The starting design is a 77-residue minibinder with two helices joined by a loop. It sits against a NUDIX hydrolase from Bacteroidota, of which the sequence here may be a single domain.

Target: MATQNIKLTVDAVIFGYHSGQGISVLLVERKYEPFAKRWAIPGGFVKDTEPLEEAASRELQEETGIKVKDLEQVYAFGEPNRDPRQRTVSVAYFGLVRADDHPLKAATDAKQAKWFDINDLPELAFDHHAILDKALKKLKASDLL

Starting binder: SLEEAEREKARSVEQYQRFLARRRRNAAAQGVKDASDLPEDLSPEDRAEMEKLAAEWSKVVRREFRERRRQEREQQQ

In silico complex, binder last:
Amino acid sequence: MATQNIKLTVDAVIFGYHSGQGISVLLVERKYEPFAKRWAIPGGFVKDTEPLEEAASRELQEETGIKVKDLEQVYAFGEPNRDPRQRTVSVAYFGLVRADDHPLKAATDAKQAKWFDINDLPELAFDHHAILDKALKKLKASDLL
Amino acid sequence: SLEEAEREKARSVEQYQRFLARRRRNAAAQGVKDASDLPEDLSPEDRAEMEKLAAEWSKVVRREFRERRRQEREQQQ
Repeated sequence: MATQNIKLTVDAVIFGYHSGQGISVLLVERKYEPFAKRWAIPGGFVKDTEPLEEAASRELQEETGIKVKDLEQVYAFGEPNRDPRQRTVSVAYFGLVRADDHPLKAATDAKQAKWFDINDLPELAFDHHAILDKALKKLKASDLL
Repeated sequence: SLEEAEREKARSVEQYQRFLARRRRNAAAQGVKDASDLPEDLSPEDRAEMEKLAAEWSKVVRREFRERRRQEREQQQ
């Protein structure tokens, strides 16, 4: 008998600006395969006992040191082949901060977080370029800018 | 074409799944119930294969995305 075995994750797309400059996005360097040493949007598995918004904030803080409340949901990404290891659905969130107000955390020696100009992005893991594209469209349509 | 990129992606996923299935079978033959896929728990041979598979999958994912965006632009013209 087939049963559903879907893993749920969250991703937090954090845009940042510096006075008089364009928009950047916060990315983290992956530690483990697949895509070790490639850049990705901060995120991770949702725990059994937490709502999605808390999972997004928790993963963001754990991986980057940035505390952002009031993240806004972007979209659920559920293409069957988006993760080669297992059936994974991600609920993406976004936020906007002043980058100068949020020093990046070197919380673990295994991860590096960095701001990237949205017009000069590195190669991203998984389908994260699609996630970022939708988050950016949502940001541009919002009142936050 | 987008169809070619999608087929390549499906093949890459299938190759990765076969690698994981082989690992699980080998672990079961040794009596291990919950084999880890973390890089530090992989043999050097398995780590090298995983890196190769990840690199191939990454290339195909990027190609699929570029083909999808190109096709969308052509439909808007």

The binder's first helix lies along the target loop spanning N81 to R85. Its second helix runs from the target's E33, P34 and F35 to a helical patch around H129 and D133. Every structure and binding effect described here comes from computation, not measurement. Each variant is compared with the reference, meaning the best design so far, and an edit is carried forward only if it improves the prediction.

## W57N

W57, on the binder's second helix, rests against the target's F35, R82, D83, P84 and F126. Does W57N tend to improve binding or spoil it?

It is predicted to spoil it. The variant has no reliable pose, so its contacts are unknown. A small polar amide probably cannot fill the space that tryptophan's broad ring occupies between these loops.

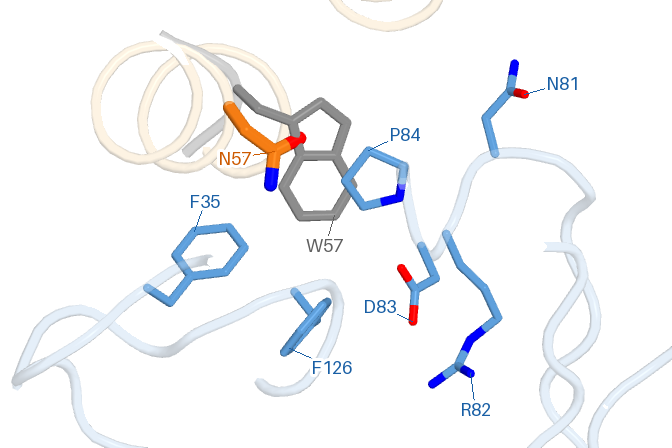
W57N laid onto the reference pose, with the old side chain in gray, the new one in orange, and target residues including F35, P84 and F126 in blue. Only one of the repeated predictions is pictured each time, with dashes for its possible hydrogen bonds; the description keeps to bonds found in a majority of the models.

## Y16D

On the binder's first helix, Y16 touches the target's P34, P84 and R85. If Y16D is introduced, is binding predicted to drop?

Yes, it is predicted to drop, and the binder can no longer be placed with confidence. Aspartate might seem a good partner for arginine, but a short, charged side chain is likely a poor match for the nonpolar proline rings.

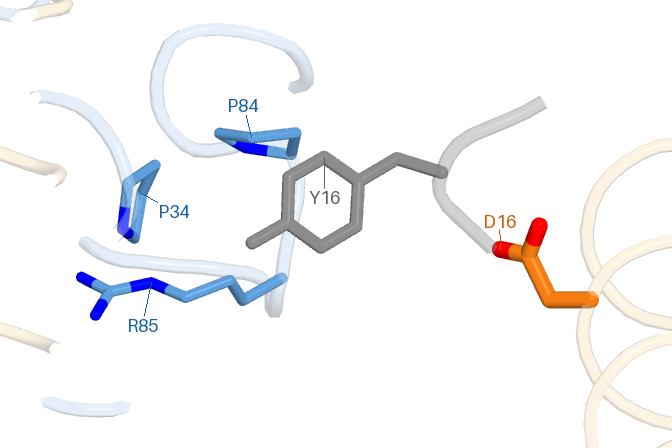
Y16D laid onto the reference pose, beside the target's P34, P84 and R85.

## P39I

P39 sits in the binder's loop and makes no consistent contact with the target. Is there any binding penalty from P39I?

None is predicted, and no bonus either. Isoleucine reaches the target's Y32 and E33. Elsewhere, binder A54 picks up target F35, while binder Y16 loses target R85. These changes may offset one another, and proline stays.

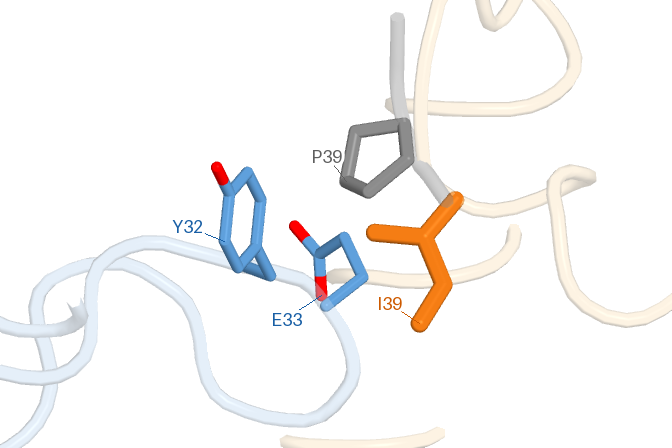
P39I with the target's Y32 and E33.

## Y16F

Y16F removes only the hydroxyl from the binder ring that lies against the target's P34, P84 and R85. What does that do to binding?

It improves predicted binding greatly, and this variant becomes the reference. F16 keeps both prolines and gives up R85, while the binder's A54 and V61 gain contact with the target's F35 and H129, respectively. A wholly nonpolar ring probably suits the prolines better, since a hydroxyl is costly to shield from water without a good hydrogen bond partner.

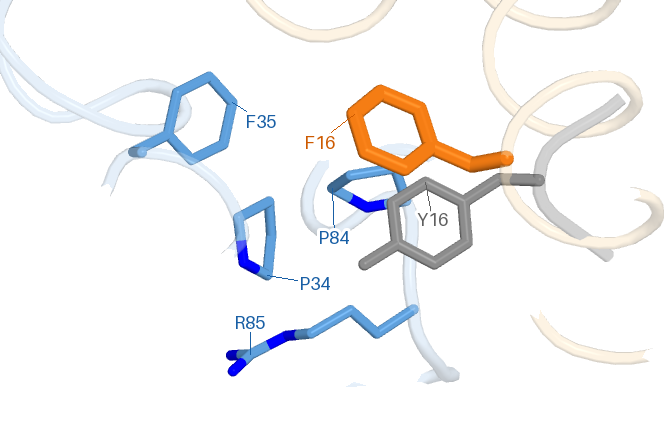
Y16F among the target's P34, F35, P84 and R85.

## F16N

The binder's F16 now lies against the target's P34 and P84. Does F16N improve affinity?

No, predicted affinity drops sharply, and no dependable pose emerges. Asparagine is neutral, so the earlier trouble with aspartate may go beyond charge. Both lack the broad nonpolar surface that this spot appears to need.

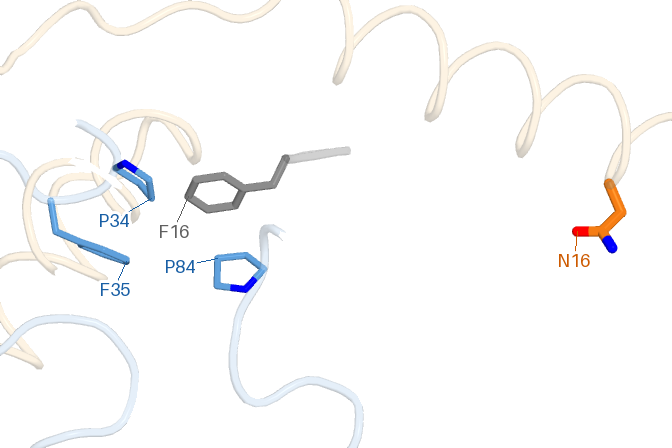
F16N laid onto the reference pose, near the target's P34, F35 and P84.

## F65N

Toward the end of the binder's second helix, F65 leans on the target's H129, A130 and D133. Is F65N likely to help binding or hurt it?

It is predicted to hurt. N65 finds no lasting contact, binder V61 leaves target H129, and binder Q17 loses its hydrogen bond to the backbone of target R85. Nonpolar bulk here may help seat the whole binder.

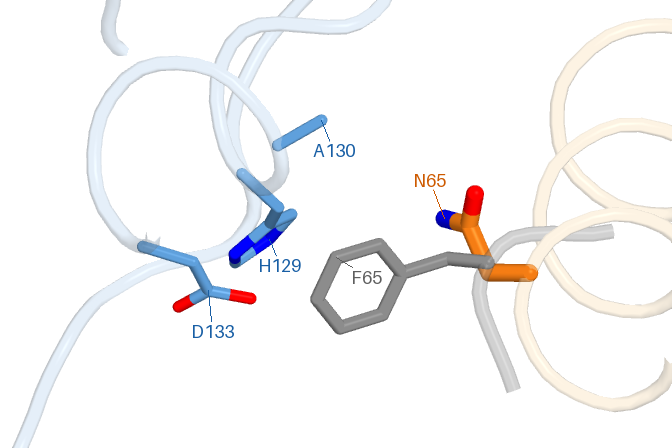
F65N opposite the target's H129, A130 and D133.

## A54V

The binder's A54, on the second helix, touches the target's F35 with its lone methyl group. Suppose it is edited to give A54V: is binding expected to fall?

No, it is expected to stay about level, so alanine is retained. Valine touches the same F35 and gains no other partner. Its short branches apparently add bulk without useful reach.

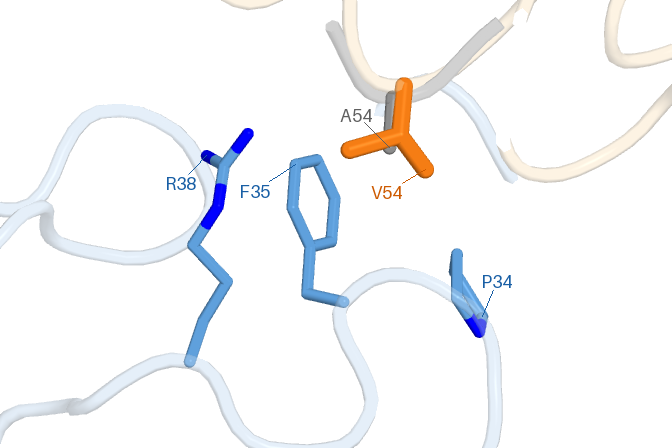
A54V near the target's P34, F35 and R38.

## L42Q

In the binder's loop, L42 rests on the target's E33. Does L42Q carry a binding penalty?

Yes, a penalty is predicted. Glutamine only grazes E33. Although glutamate has a charged tip, its stem is hydrocarbon, and leucine may cover that stem better than a polar side chain does.

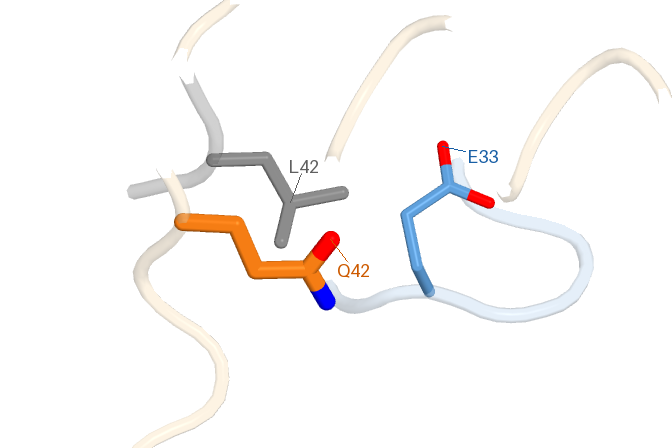
L42Q beside the target's E33.

## F16M

F16M swaps the binder's ring, which meets the target's P34 and P84, for a flexible nonpolar chain. How does binding respond?

It is predicted to suffer. M16 holds only P84. The binder's V13 loses target P84, and its Q17 loses the hydrogen bonds to the target backbone. New contacts do not compensate: binder L20 meets target P84, and binder D37 touches target Y32 and forms a salt bridge with R85. Being nonpolar seems insufficient at position 16, where a flat, rigid shape probably matters too.

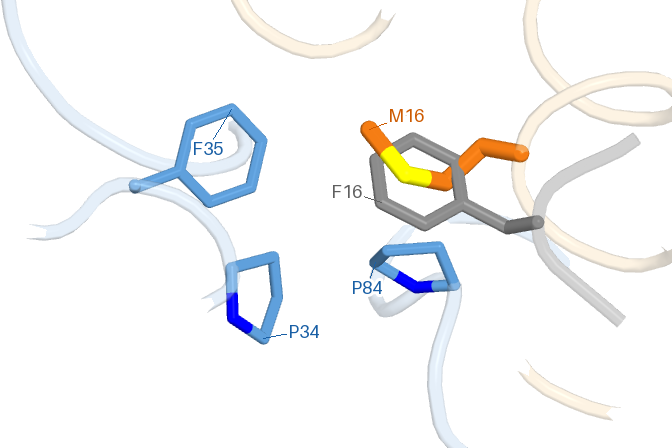
F16M with the target's P34, F35 and P84.

## L20V

L20, on the binder's first helix, lies against the target's R85. Would L20V raise affinity?

No, computed affinity falls. The shorter valine hardly reaches R85, and binder Q17 loses its hydrogen bond to that residue's backbone. Leucine's length may help steady this stretch of the interface.

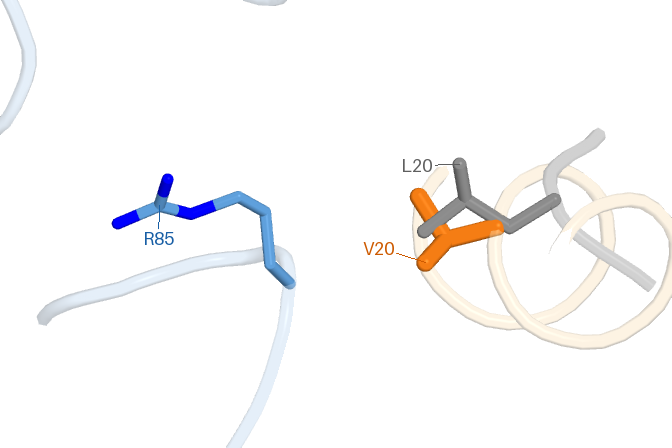
L20V next to the target's R85.

## K9Y

Early in the binder's first helix, K9 contacts the target's N81. Does K9Y tend to strengthen binding or weaken it?

It weakens it in the prediction. Tyrosine keeps the contact and even adds a hydrogen bond to the N81 backbone. However, binder V13 loses target P84, and binder Q17 loses its bonds to the target's P84 and R85. The bulky ring may win its local bond by disturbing the fit farther along the helix.

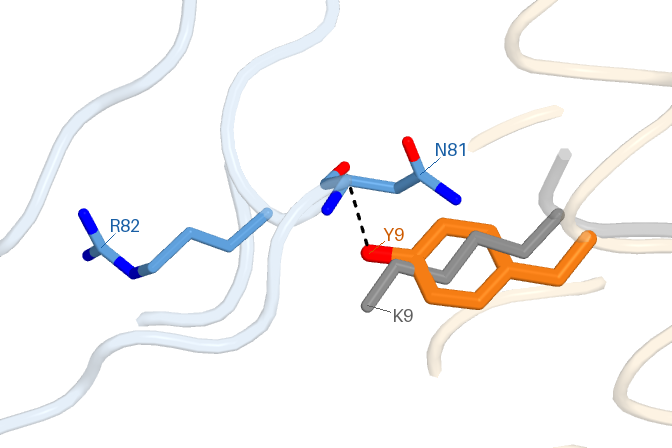
K9Y alongside the target's N81 and R82.

## A54L

The binder's position 54 is still an alanine touching the target's F35. With A54L in place, is binding predicted to drop?

No, it is predicted to rise by a large margin, and the reference now carries Y16F/A54L. Leucine spans the target's P34 and F35, probably because it extends farther than either alanine or valine. Binder L38 also reaches P34, and binder W57 gains a hydrogen bond to the backbone of target N81.

There are trade-offs. The binder's F16, L20 and L42 lose the target's P34, R85 and E33, respectively, and binder E6 comes close to the like-charged target E79.

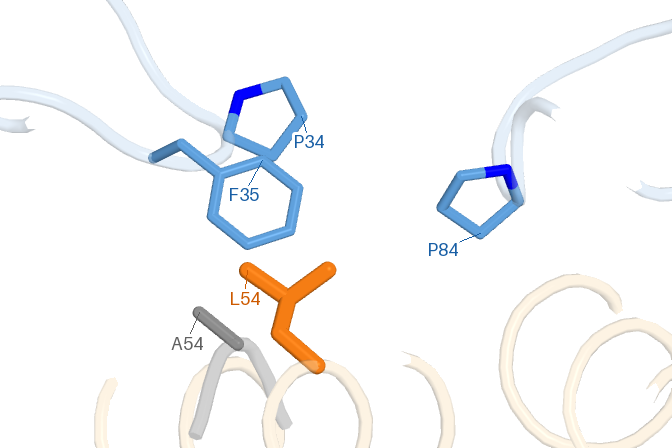
A54L among the target's P34, F35 and P84.

## Q17N

From the first helix, the binder's Q17 hydrogen bonds to the target backbone at P84 and R85. Is there any cost to binding from Q17N?

Yes, the predicted cost is large. N17 has no stable hold on the target, though binder F16 gains contact with R85. Asparagine offers the same amide on a chain one carbon shorter, which suggests that reach is what matters.

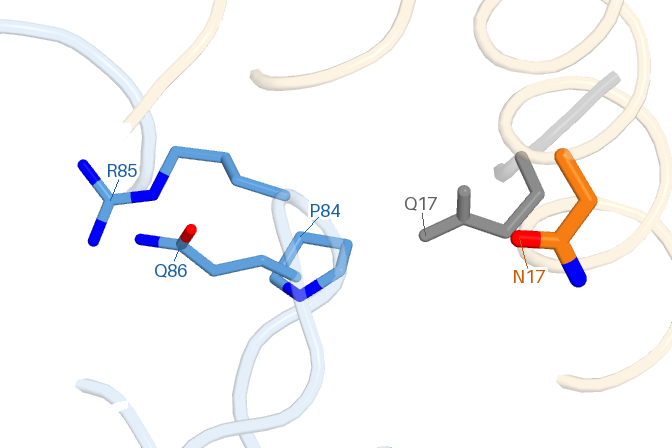
Q17N facing the target's P84, R85 and Q86.

## S58L

S58, on the binder's second helix, only brushes the target's F35. What is the effect of S58L on binding?

Essentially none is predicted, and serine stays. Leucine skims the target's F35, R38 and F126 without settling against any of them. Extra nonpolar surface seems to offer little unless it fits closely.

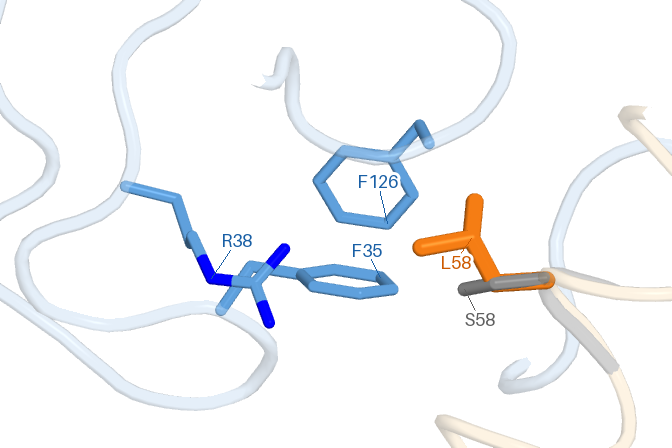
S58L near the target's F35, R38 and F126.

## F65L

The binder's F65 still covers the target's H129, A130 and D133. Does F65L improve affinity?

No, modelled affinity is about steady, so the reference keeps phenylalanine. Leucine holds H129 and A130. Binder R69 stops packing against target D133 but also moves clear of the like-charged K137, and binder F16 gains target R85. Taken with the asparagine variant, this suggests that position 65 needs nonpolar bulk but not necessarily a ring.

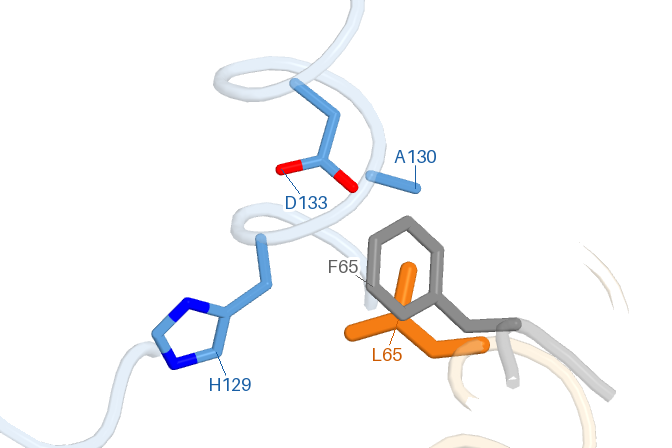
F65L with the target's H129, A130 and D133.

## M50K

M50, on the binder's second helix, lies against the target's negatively charged E33. Would M50K, which adds a positive charge, improve binding or spoil it?

It is predicted to spoil it badly. Lysine forms no persistent contact with E33 or any other target residue, and the pose shifts. Binder K9 loses target N81, and binder Q17 loses its bond to target R85. The binder's F16 and L54 now touch R85, and L54 also meets E33. Methionine probably supplies nonpolar packing that lysine, which favors water, does not replace.

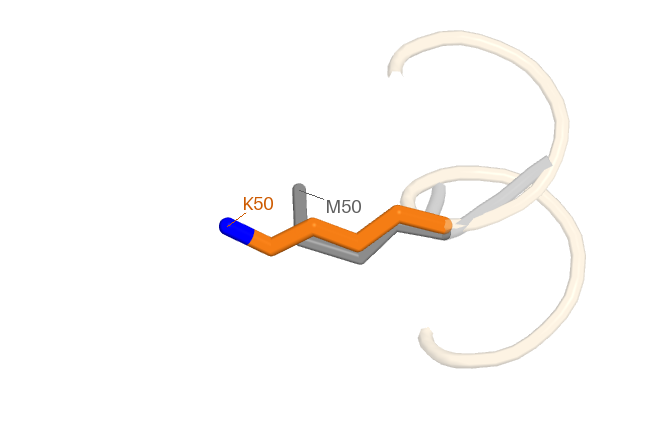
M50K with the previous binder laid onto the new pose, and no target residue near enough to draw.

## The resulting design

The best design overall is Y16F/A54L. It is predicted to bind far better than the start, and its interface is modelled with confidence.

Final binder: SLEEAEREKARSVEQFQRFLARRRRNAAAQGVKDASDLPEDLSPEDRAEMEKLLAEWSKVVRREFRERRRQEREQQQ

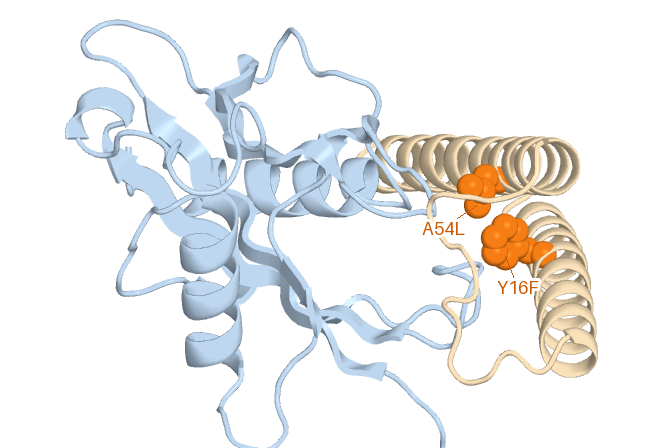
The whole final complex, with the target in pale blue, the binder in pale orange, and the Y16F/A54L side chains as orange spheres.

## What this target wants

The predictions favor close nonpolar packing over the target's P34, F35, P84 and F126. On the binder, that means tryptophan at 57, phenylalanine at 16 and a side chain with leucine's reach at 54. Beside them, position 17 needs glutamine's length to hydrogen bond with the target backbone at P84 and R85. Several weaker variants disturb these bonds from a distance, so they are worth checking after any edit.

Around this core, the predictions favor binder M50 against target E33, and phenylalanine or leucine at binder position 65 against target H129 and A130. The binder's K9, L20 and L42 each fare better than the replacement tried, although both leucines lose their contacts once L54 is present.

The predictions argue against small polar residues at binder positions 16, 57 and 65, against shortening Q17, and against trading packing for a charge merely because an opposite charge lies nearby. A new contact is expected to help most when it fits snugly and leaves the central hydrogen bonds in place.